# A nanobody against a DnaJ-like protein

A phenylalanine projects from a helix of the target, a DnaJ-like protein from Natrialbaceae, and the starting nanobody gathers several CDR2 side chains around its ring. All structures and changes in binding here come from computation, not measurement.

Target sequence, possibly a single domain: MSDENTEVTDHIAWPNSFPRTPPAERTSYPGGFQVTRSEAFQNVLEELATWDGITDVQLKSGAEHQTRNPNKPYANASAEDPGVVAYFTKDGEQMAAACDRWDNLRDNAQDLYHFLHETRMQEQ

Starting nanobody: QVQLQESGGGLVQAGGSLRLSCAASGSISSSYTMTWYRQAPGKQREWVATMSSTGALMYASSVEGRFTLSRDNAKNTVYLQMNSLKPEDTAVYYCNLRDLYGSYWGQGTQVTVSS

Here is the predicted structure of the unmutated complex.
């Protein structure tokens, strides 16, 4: 049982038109992803770096992010809000993609990576 | 084989709202995306918004803040709530579903926004 006292030090600037998953409906991803949280965040960043026409990537979460690598949270940072949002410019236009379906940052980041990857493949 | 049926289009005055539905039937895999596109006369088809089967979302910048996707998994239906409609939103709106086996399209529903 986790009894860590967690303080949210940052809140997510969630896009206004993106509905929030009610906390009671959030679960862990069935079967579990086989990546660490750091790997999941890195996967999102690498996918967006591969996508033609994308610039100005900001990957945000409710956990405190590293000063020297602001697109990634500290390994031990916790968040009450498990959502993950990517802001980026695509072909000169501001865009956002987000996932908050799951109850932890790793699962939301990795699910967001898969969503972005599949969306890029459909565009190609 | 998957079949898609759009509904909810119509004529509305600028500033008004409409809710489009895309109902999917047939053998649908558990992993899919549902996407709304629109096409105005004489223009190329334009991507509007995509939602995955797990709820990940992306909207085109032109509709962000005004349009909202939602879903009802029990009915295999995705909704597009369109608020603050503008004449520029006038188009035929198409629903697309893509899964492991293919890409499927509905016939479209007309949205007309008068000034």
């Amino acid at each position: 049982m986790s009894d860590e006292n967690t303080e949210v030090t940052d809140h997510i600037a969630w896009p206004n038109s993106f509905p929030r998953t009610p906390p009671a409906e959030r679960t862990s991803y069935p079967g579990g992803f086989q990546v660490t949280r750091s790997e999941a965040f890195q996967n999102v960043l690498e996918e967006l770096a591969t996508w033609d026409g994308i610039t100005d990537v900001q990957l945000k979460s409710g956990a405190e992010h590293q000063t020297r690598n602001p697109n990634k949270p500290y390994a031990n940072a916790s968040a009450e809000d498990p959502g993950v949002v990517a802001y980026f410019t695509k072909d000169g236009e501001q865009m956002a993609a987000a996932c908050d379906r799951w109850d932890n940052l790793r699962d939301n980041a990795q699910d967001l990576y898969h969503f972005l990857h599949e969306t890029r493949m459909q565009e190609q | 084989q998957v079949q898609l049926q759009e509904s909810g289009g119509g004529l509305v005055q600028a500033g008004g709202s409409l809710r489009l539905s895309c109902a999917a039937s047939g053998s649908i895999s558990s992993s899919y995306t549902m996407t709304w596109y629109r096409q105005a006369p004489g223009k190329q088809r334009e991507w509007v918004a995509t939602m995955s089967s797990t709820g990940a979302l992306m909207y085109a910048s032109s509709v962000e803040g005004r349009f909202t996707l939602s879903r009802d998994n029990a009915k295999n239906t995705v909704y597009l709530q369109m608020n603050s409609l503008k004449p520029e939103d006038t188009a035929v709106y198409y629903c697309n579903l893509r899964d492991l086996y293919g890409s499927y399209w509905g016939q479209g529903t007309q949205v007309t926004v008068s000034s």

Numbering is sequential along each chain, not by an antibody scheme. Every mutation is in the binder. Each design is compared with the parent sequence, the best so far, and replaces it only if predicted to bind better.

## Design 1

Are p.Thr35Ser and p.Thr50Trp expected to increase affinity for the target? No; a large decrease is expected. In the parent sequence, binder Thr50 in CDR2 rests against target Phe115, and Thr35 in CDR1 grazes target Gln122. The variant cannot be placed reliably. Tryptophan may be too bulky beside Phe115, although the mutations are not separated.

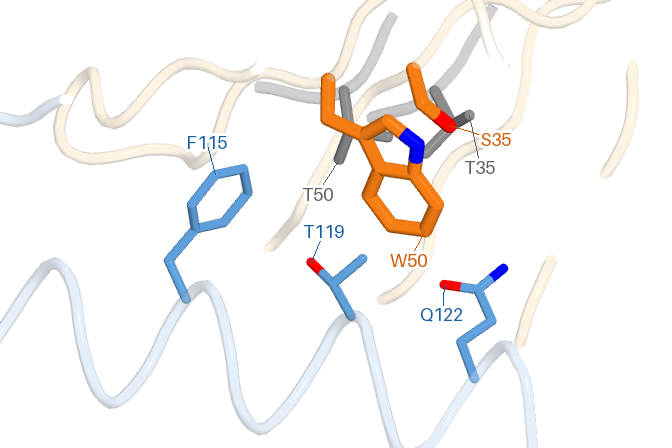
Mutations p.Thr35Ser and p.Thr50Trp, with old side chains gray, new ones orange, and target Phe115, Thr119 and Gln122 blue. Only one of the repeated predictions is pictured each time, with dashes for its possible hydrogen bonds; some don't hold up in repeat predictions, and the text doesn't count them.

## Design 2

Are p.Ala56Ile and p.Leu57Met tolerated without loss of predicted affinity? Yes, and it even improves greatly. In CDR2, Ala56 touches target Cys99 and Phe115; isoleucine also reaches Asp111 and Leu112, plausibly filling a largely nonpolar space between strand and helix. Met57 keeps leucine's contacts with target Phe18 and Pro19, but loses its backbone hydrogen bond to Ala98. Binder Tyr59 and Gly65 also lose hydrogen bonds to target Ser17. Better packing may outweigh these losses, and both mutations enter the parent sequence.

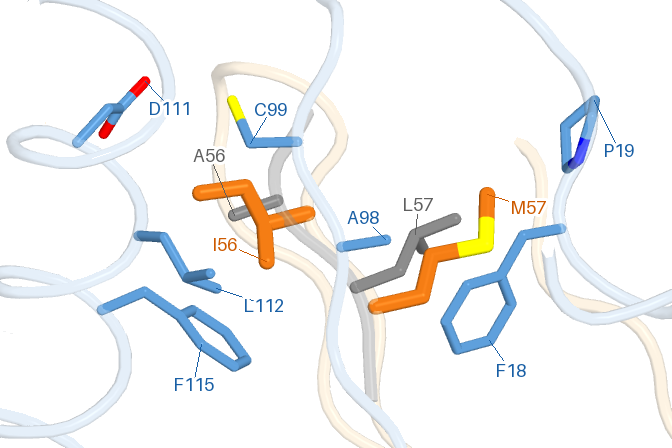
Mutations p.Ala56Ile and p.Leu57Met with target Phe18, Pro19, Cys99, Leu112 and Phe115.

## Design 3

Is the variant with p.Thr50Ser, p.Ile56Leu, p.Tyr59His and p.Arg98Lys a predicted improvement over the parent sequence? No, it's a big step backward. Binder Thr50 and Ile56 normally meet target Phe115, Tyr59 meets Phe18, and Arg98 in CDR3 meets Gln122. With all of them altered, no dependable complex emerges, and no single mutation can be blamed.

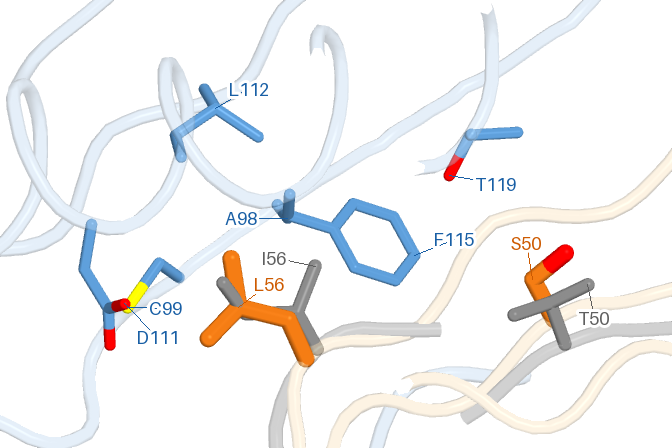
Mutations p.Thr50Ser and p.Ile56Leu with target Cys99, Leu112 and Phe115.

## Design 4

Is p.Leu100Ile expected to raise affinity? No; a decrease is expected. Neither side chain at this CDR3 position makes a lasting contact with the target, so the interface does not explain the result.

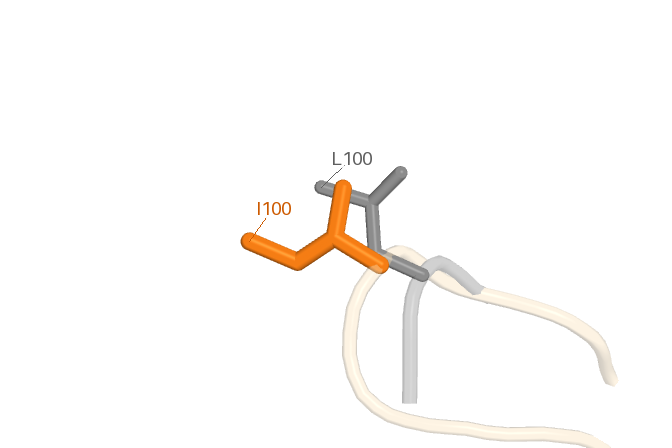
Mutation p.Leu100Ile, with no target residue near enough to draw.

## Design 5

Is p.Met57Glu tolerated without loss of affinity? No, much of the predicted affinity is lost. Binder Met57 lies against Phe18 and Pro19 in a target loop, whereas glutamate only skims them and the strand from Ala96 to Ala98. This nonpolar patch probably offers a carboxylate little to replace the water it gives up.

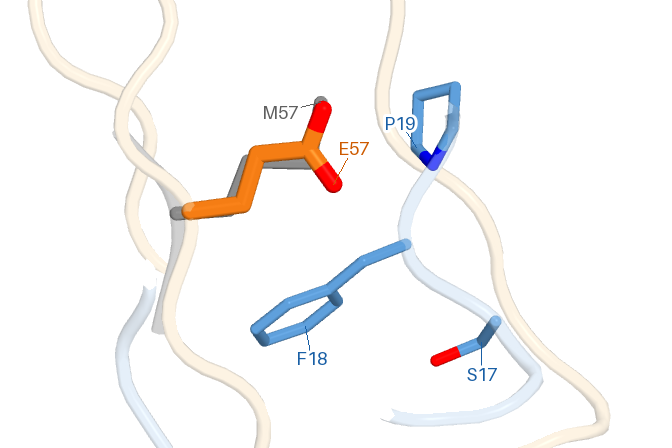
Mutation p.Met57Glu with target Ser17, Phe18 and Pro19.

## Design 6

Does the variant with p.Thr33Leu, p.Thr54His, p.Ile56Arg and p.Ser103Gly improve on the parent sequence? No, it's predicted to be far weaker. Leu33 gains contacts along the target helix and Arg56 forms a salt bridge with target Asp111, but position 56 no longer reaches Leu112. His54 gives up threonine's hydrogen bond to Asp111 and its contact with target Trp102, while position 103 stays clear of the target. Framework Ser61 and Glu64 lose hydrogen bonds too. A new salt bridge apparently cannot offset the combined disruption.

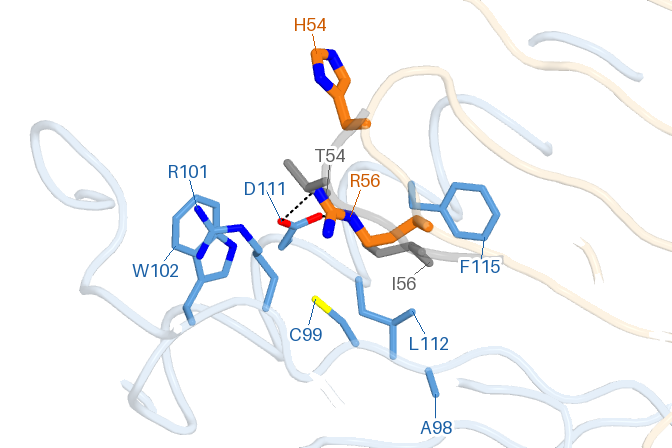
Mutations p.Thr54His and p.Ile56Arg with target Trp102, Asp111, Leu112 and Phe115.

## Design 7

Should p.Ser31Ile and p.Ile56Val increase affinity? No; a steep fall is expected. Position 31 in CDR1 has no stable target contact either way. The shorter Val56 keeps target Cys99, Asp111 and Phe115 but misses Leu112, and binder Met58 loses target Met95. Backbone hydrogen bonds appear along the target strand, yet seem not to compensate for looser packing.

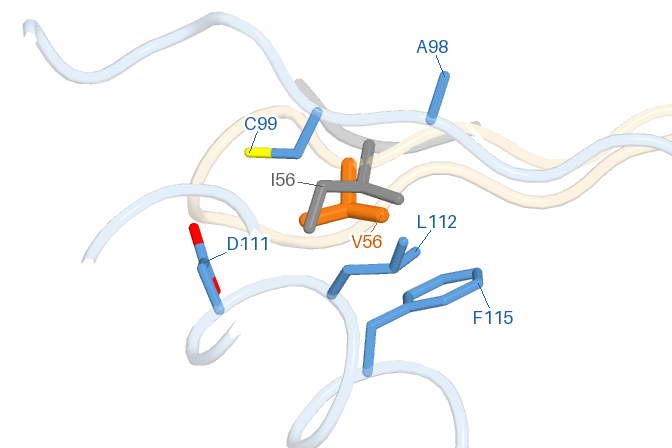
Mutation p.Ile56Val with target Cys99, Asp111, Leu112 and Phe115.

## Design 8

Are p.Thr50Leu and p.Thr54Glu tolerated? No, predicted affinity drops sharply. The parent's Thr50 touches target Phe115 and its Thr54 hydrogen-bonds to Asp111; the variant finds no trustworthy binding position. Leucine might crowd the ring, glutamate might repel Asp111, or both.

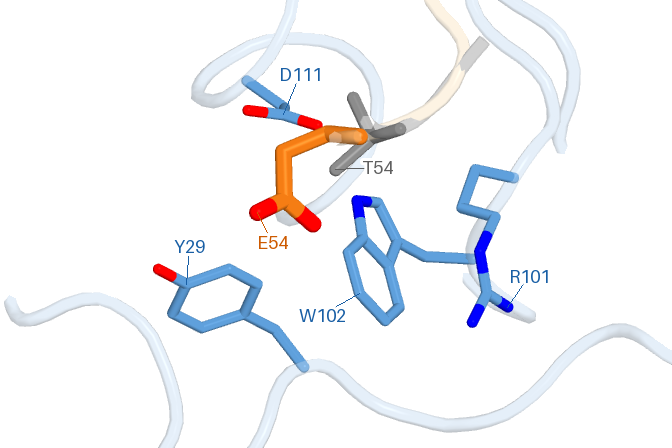
Mutation p.Thr54Glu with target Arg101, Trp102 and Asp111.

## Design 9

Is the variant with p.Thr50Leu and p.Ser103Ile an improvement for binding? No, the prediction is a major setback. Leu50 keeps threonine's contact with target Phe115 and adds Thr119, while position 103 in CDR3 remains off the interface. The contacts show no obvious defect. Crowding at position 50 would fit designs 1 and 8, but Ile103 could also contribute.

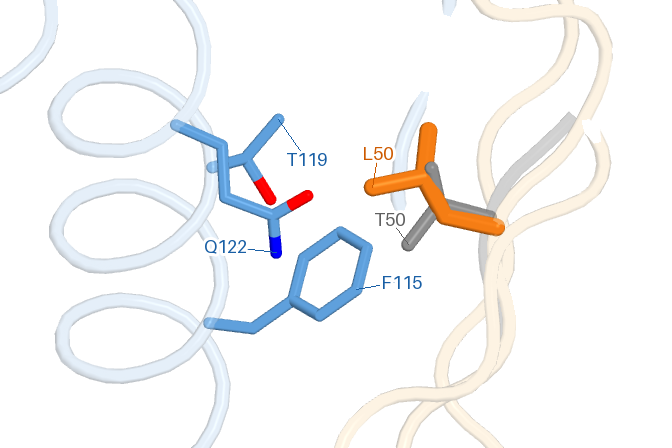
Mutation p.Thr50Leu with target Phe115, Thr119 and Gln122.

## Design 10

Is p.Ile56Val alone expected to increase affinity? No; a large decrease is expected. Here valine reaches the same target residues as isoleucine, including Leu112, so losing that contact cannot be the whole explanation for design 7. Backbone hydrogen bonds form to target Gln94 and Ala98, while binder Glu64 loses its bond to Ser17. Valine, one carbon smaller, probably fills the space less completely.

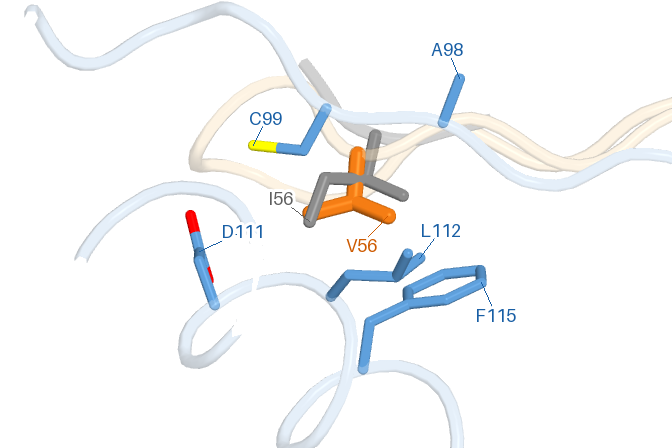
Mutation p.Ile56Val with target Ala98, Cys99, Leu112 and Phe115.

## Design 11

Is p.Thr50Val tolerated without loss of affinity? Yes, predicted affinity is about unchanged. Valine closely matches threonine's shape and keeps the contact with target Phe115, suggesting that size matters more here than the hydroxyl. The parent sequence retains Thr50.

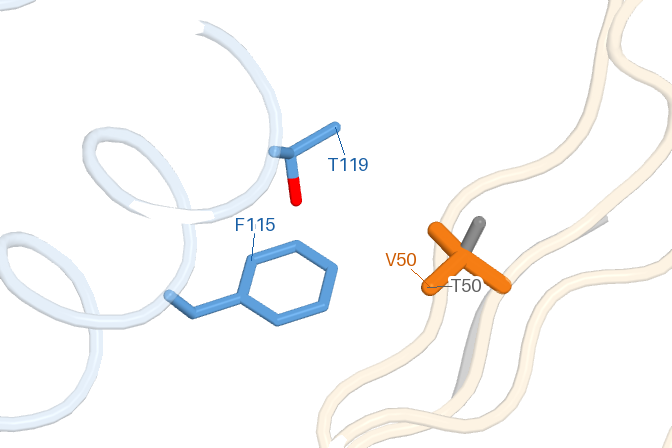
Mutation p.Thr50Val with target Phe115 and Thr119.

## Design 12

Is the variant with p.Ile56Leu and p.Ser103Leu better than the parent sequence? No, it's computed to bind far less well. Binder Ser103 makes no regular target contact, whereas Ile56 nestles among Cys99, Asp111, Leu112 and Phe115. As in design 3, which also carries Leu56, the placement becomes uncertain. Leucine's different branching may fit poorly, though it is never tested alone.

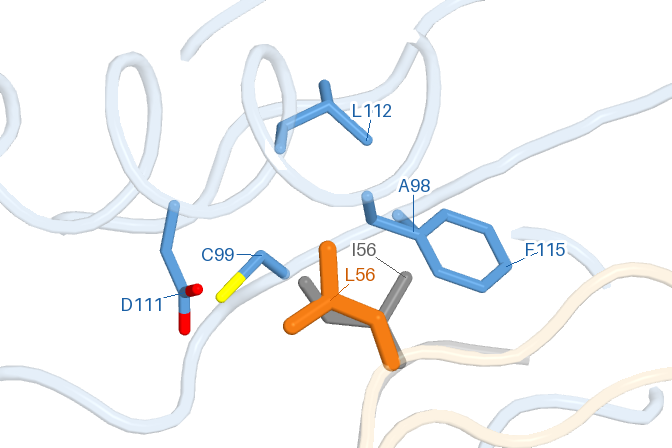
Mutation p.Ile56Leu with target Cys99, Asp111, Leu112 and Phe115.

## Design 13

Are p.Thr50Met and p.Met58Val expected to strengthen binding? No; much weaker binding is expected. Binder Thr50 touches target Phe115, and Met58 in CDR2 spans from that ring to strand residues Phe88 and Met95. The variant yields no convincing complex. Lengthening one side chain while shortening the other may spoil the fit around the ring.

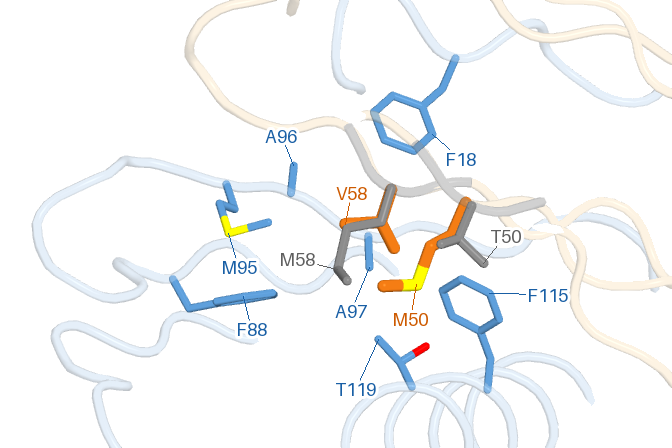
Mutations p.Thr50Met and p.Met58Val with target Phe88, Met95 and Phe115.

## Design 14

Are p.Ser31Ile, p.Thr33Tyr, p.Ile56Val and p.Met57Leu tolerated together? No, the modelled loss of affinity is large. Ile31 stays away from the target, while Tyr33 meets Phe115 and Glu118. Leu57 keeps Phe18 and Pro19 and regains the backbone bond to Ala98. Val56 loses Asp111 and Leu112. Since valine is very costly alone, it could account for the result and mask the other mutations' effects.

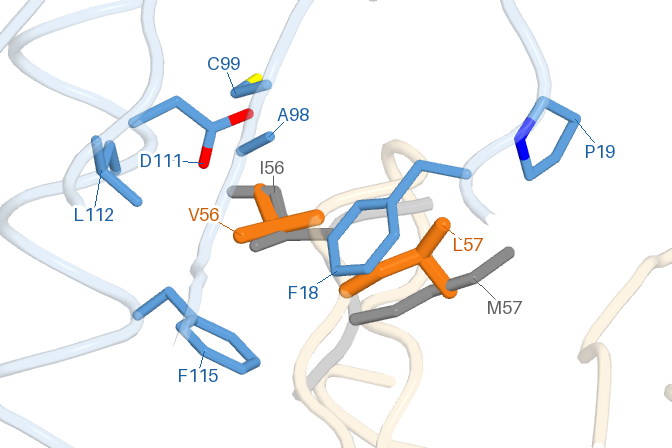
Mutations p.Ile56Val and p.Met57Leu with target Phe18, Pro19, Cys99 and Phe115.

## Design 15

Is the variant with p.Met58Val and p.Arg98Asn a predicted improvement? No, it's a long step backward. Both mutations shorten side chains that reach the target: Met58 to Phe88, Met95 and Phe115, and Arg98 to Gln122. No reliable arrangement is found. With design 13, this suggests that position 58 needs methionine's reach, although neither design isolates it.

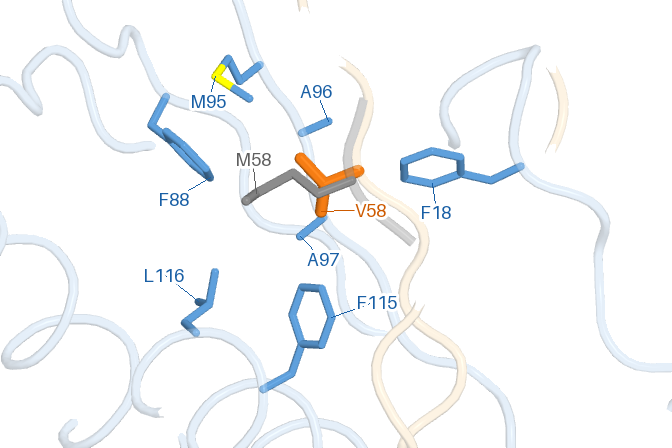
Mutation p.Met58Val laid onto the parent's pose, with target Phe88, Met95 and Phe115.

## Design 16

Are p.Ser52Asn, p.Tyr59Phe, p.Arg98Ser and p.Ser103Ile expected to increase affinity? No; a large decrease is expected. Asn52 still touches target Phe115, Phe59 keeps Phe18 and adds Ser17, and Ile103 remains outside the interface. The clearest loss is at binder position 98, where serine only brushes target Gln122. That may contribute, but these modest shifts do not readily explain the size of the drop.

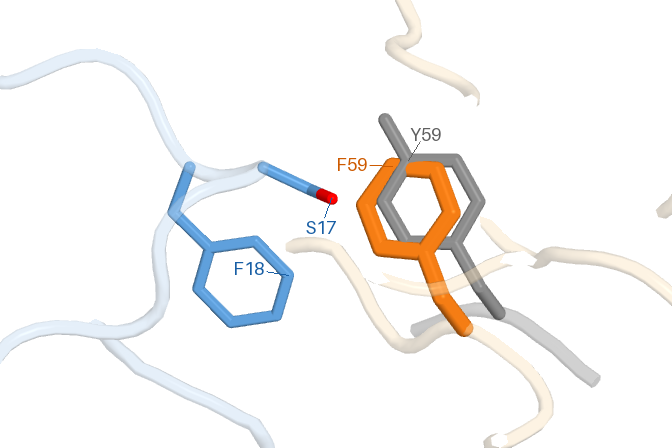
Mutation p.Tyr59Phe with target Ser17 and Phe18.

## Design 17

Is p.Thr33Tyr tolerated without loss of predicted affinity? Yes, and affinity even improves. Thr33 in CDR1 only grazes target Phe115, while tyrosine's ring lies against both Phe115 and Glu118, probably covering more of the helix. Binder Thr35, Tyr37 and Trp47 gain contacts around target Thr119 and Gln122, as contacts with Met95 and Phe18 recede. Tyr33 joins the parent sequence, and its benefit here suggests that other mutations outweigh it in design 14.

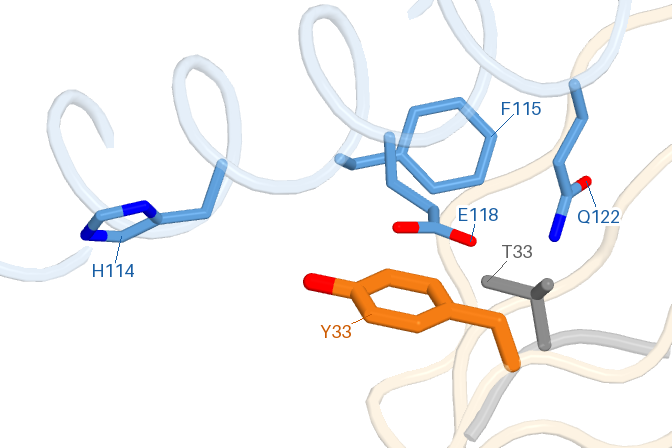
Mutation p.Thr33Tyr with target His114, Phe115, Glu118 and Gln122.

## Design 18

Is the variant with p.Thr54Ser, p.Tyr59Ile, p.Leu100Ile and p.Ser103Asp an improvement over the parent sequence? Yes, an improvement is predicted. Ser54 keeps the hydrogen bond to target Asp111 and the contact with Arg101, but leaves Trp102. Ile59, like tyrosine, only skims target Met95, and positions 100 and 103 stay off the interface. Binder Met58 regains Met95, Trp47 gains Gln122 and Ser61 gains Lys90, while Tyr37 loses its hydrogen bond. The gain may reflect this resettling, but no single mutation can take the credit. All four are carried forward, including Ile100, which is unfavorable alone in design 4.

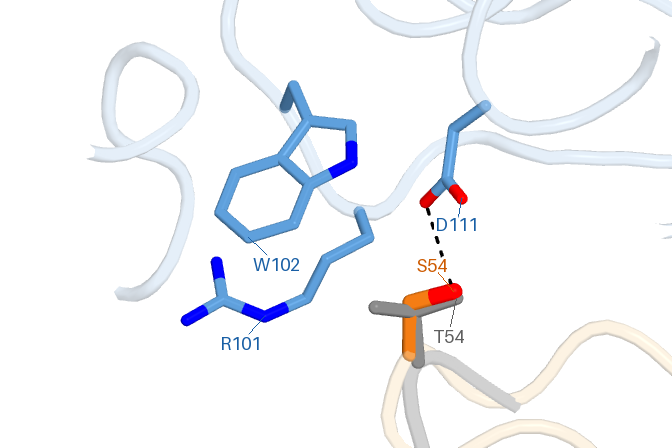
Mutation p.Thr54Ser with target Arg101, Trp102 and Asp111.

## Design 19

Are p.Ser52Ile and p.Ile59Arg expected to increase affinity? No; a large decrease is expected. Binder Ser52 sits against target Phe115, and Ile59 lightly touches Met95. The variant has no well-defined placement. Extra bulk beside the ring or a charge near Met95 could be responsible.

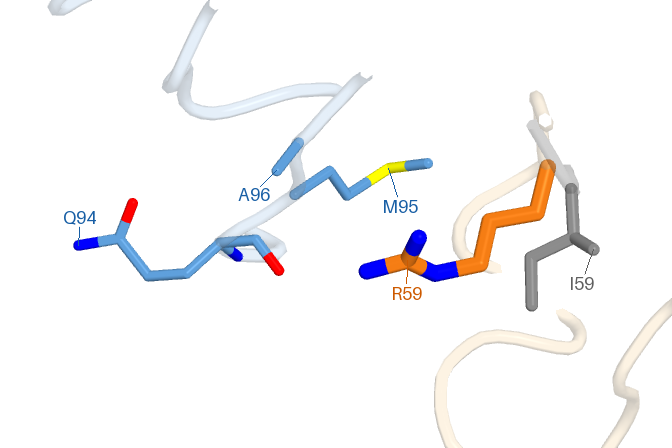
Mutation p.Ile59Arg laid onto the parent's pose, with target Gln94, Met95 and Ala96.

## What this target wants from a binder

The best is design 18, with a confidently modelled interface and far stronger predicted binding than the starting nanobody. It carries p.Thr33Tyr, p.Thr54Ser, p.Ala56Ile, p.Leu57Met, p.Tyr59Ile, p.Leu100Ile and p.Ser103Asp.

Final sequence: QVQLQESGGGLVQAGGSLRLSCAASGSISSSYYMTWYRQAPGKQREWVATMSSSGIMMIASSVEGRFTLSRDNAKNTVYLQMNSLKPEDTAVYYCNLRDIYGDYWGQGTQVTVSS

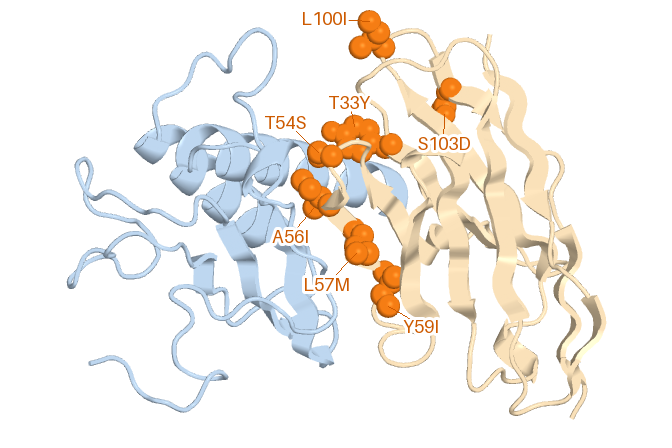
The final complex, with the target pale blue, the binder pale orange and side chains that differ from the start as orange spheres.

The predictions favor a close fit around target Phe115, supplied by binder positions 33, 50, 52, 56 and 58. The firmest evidence supports tyrosine at 33, isoleucine over valine at 56, and a compact threonine or valine at 50. Combined mutations also point toward a small serine at 52 and a long methionine at 58.

Around this core, they favor a nonpolar side chain at binder position 57 against target Phe18, and a small hydroxyl side chain at 54 for Asp111. In the final model, binder Arg98 forms a salt bridge with target Glu118, and Thr35 and Thr50 hydrogen-bond to Gln122. Framework Trp47 covers the helix near Thr119, while Ser61 and Glu64 meet the target around Glu93.

The predictions argue against glutamate at 57 and valine at 56. Less certainly, they disfavor leucine or arginine at 56, bulk at 50, 52 or 54, and shorter side chains at 58 or 98. Added contacts, even a salt bridge, do not appear to make up for a poorer fit around Phe115.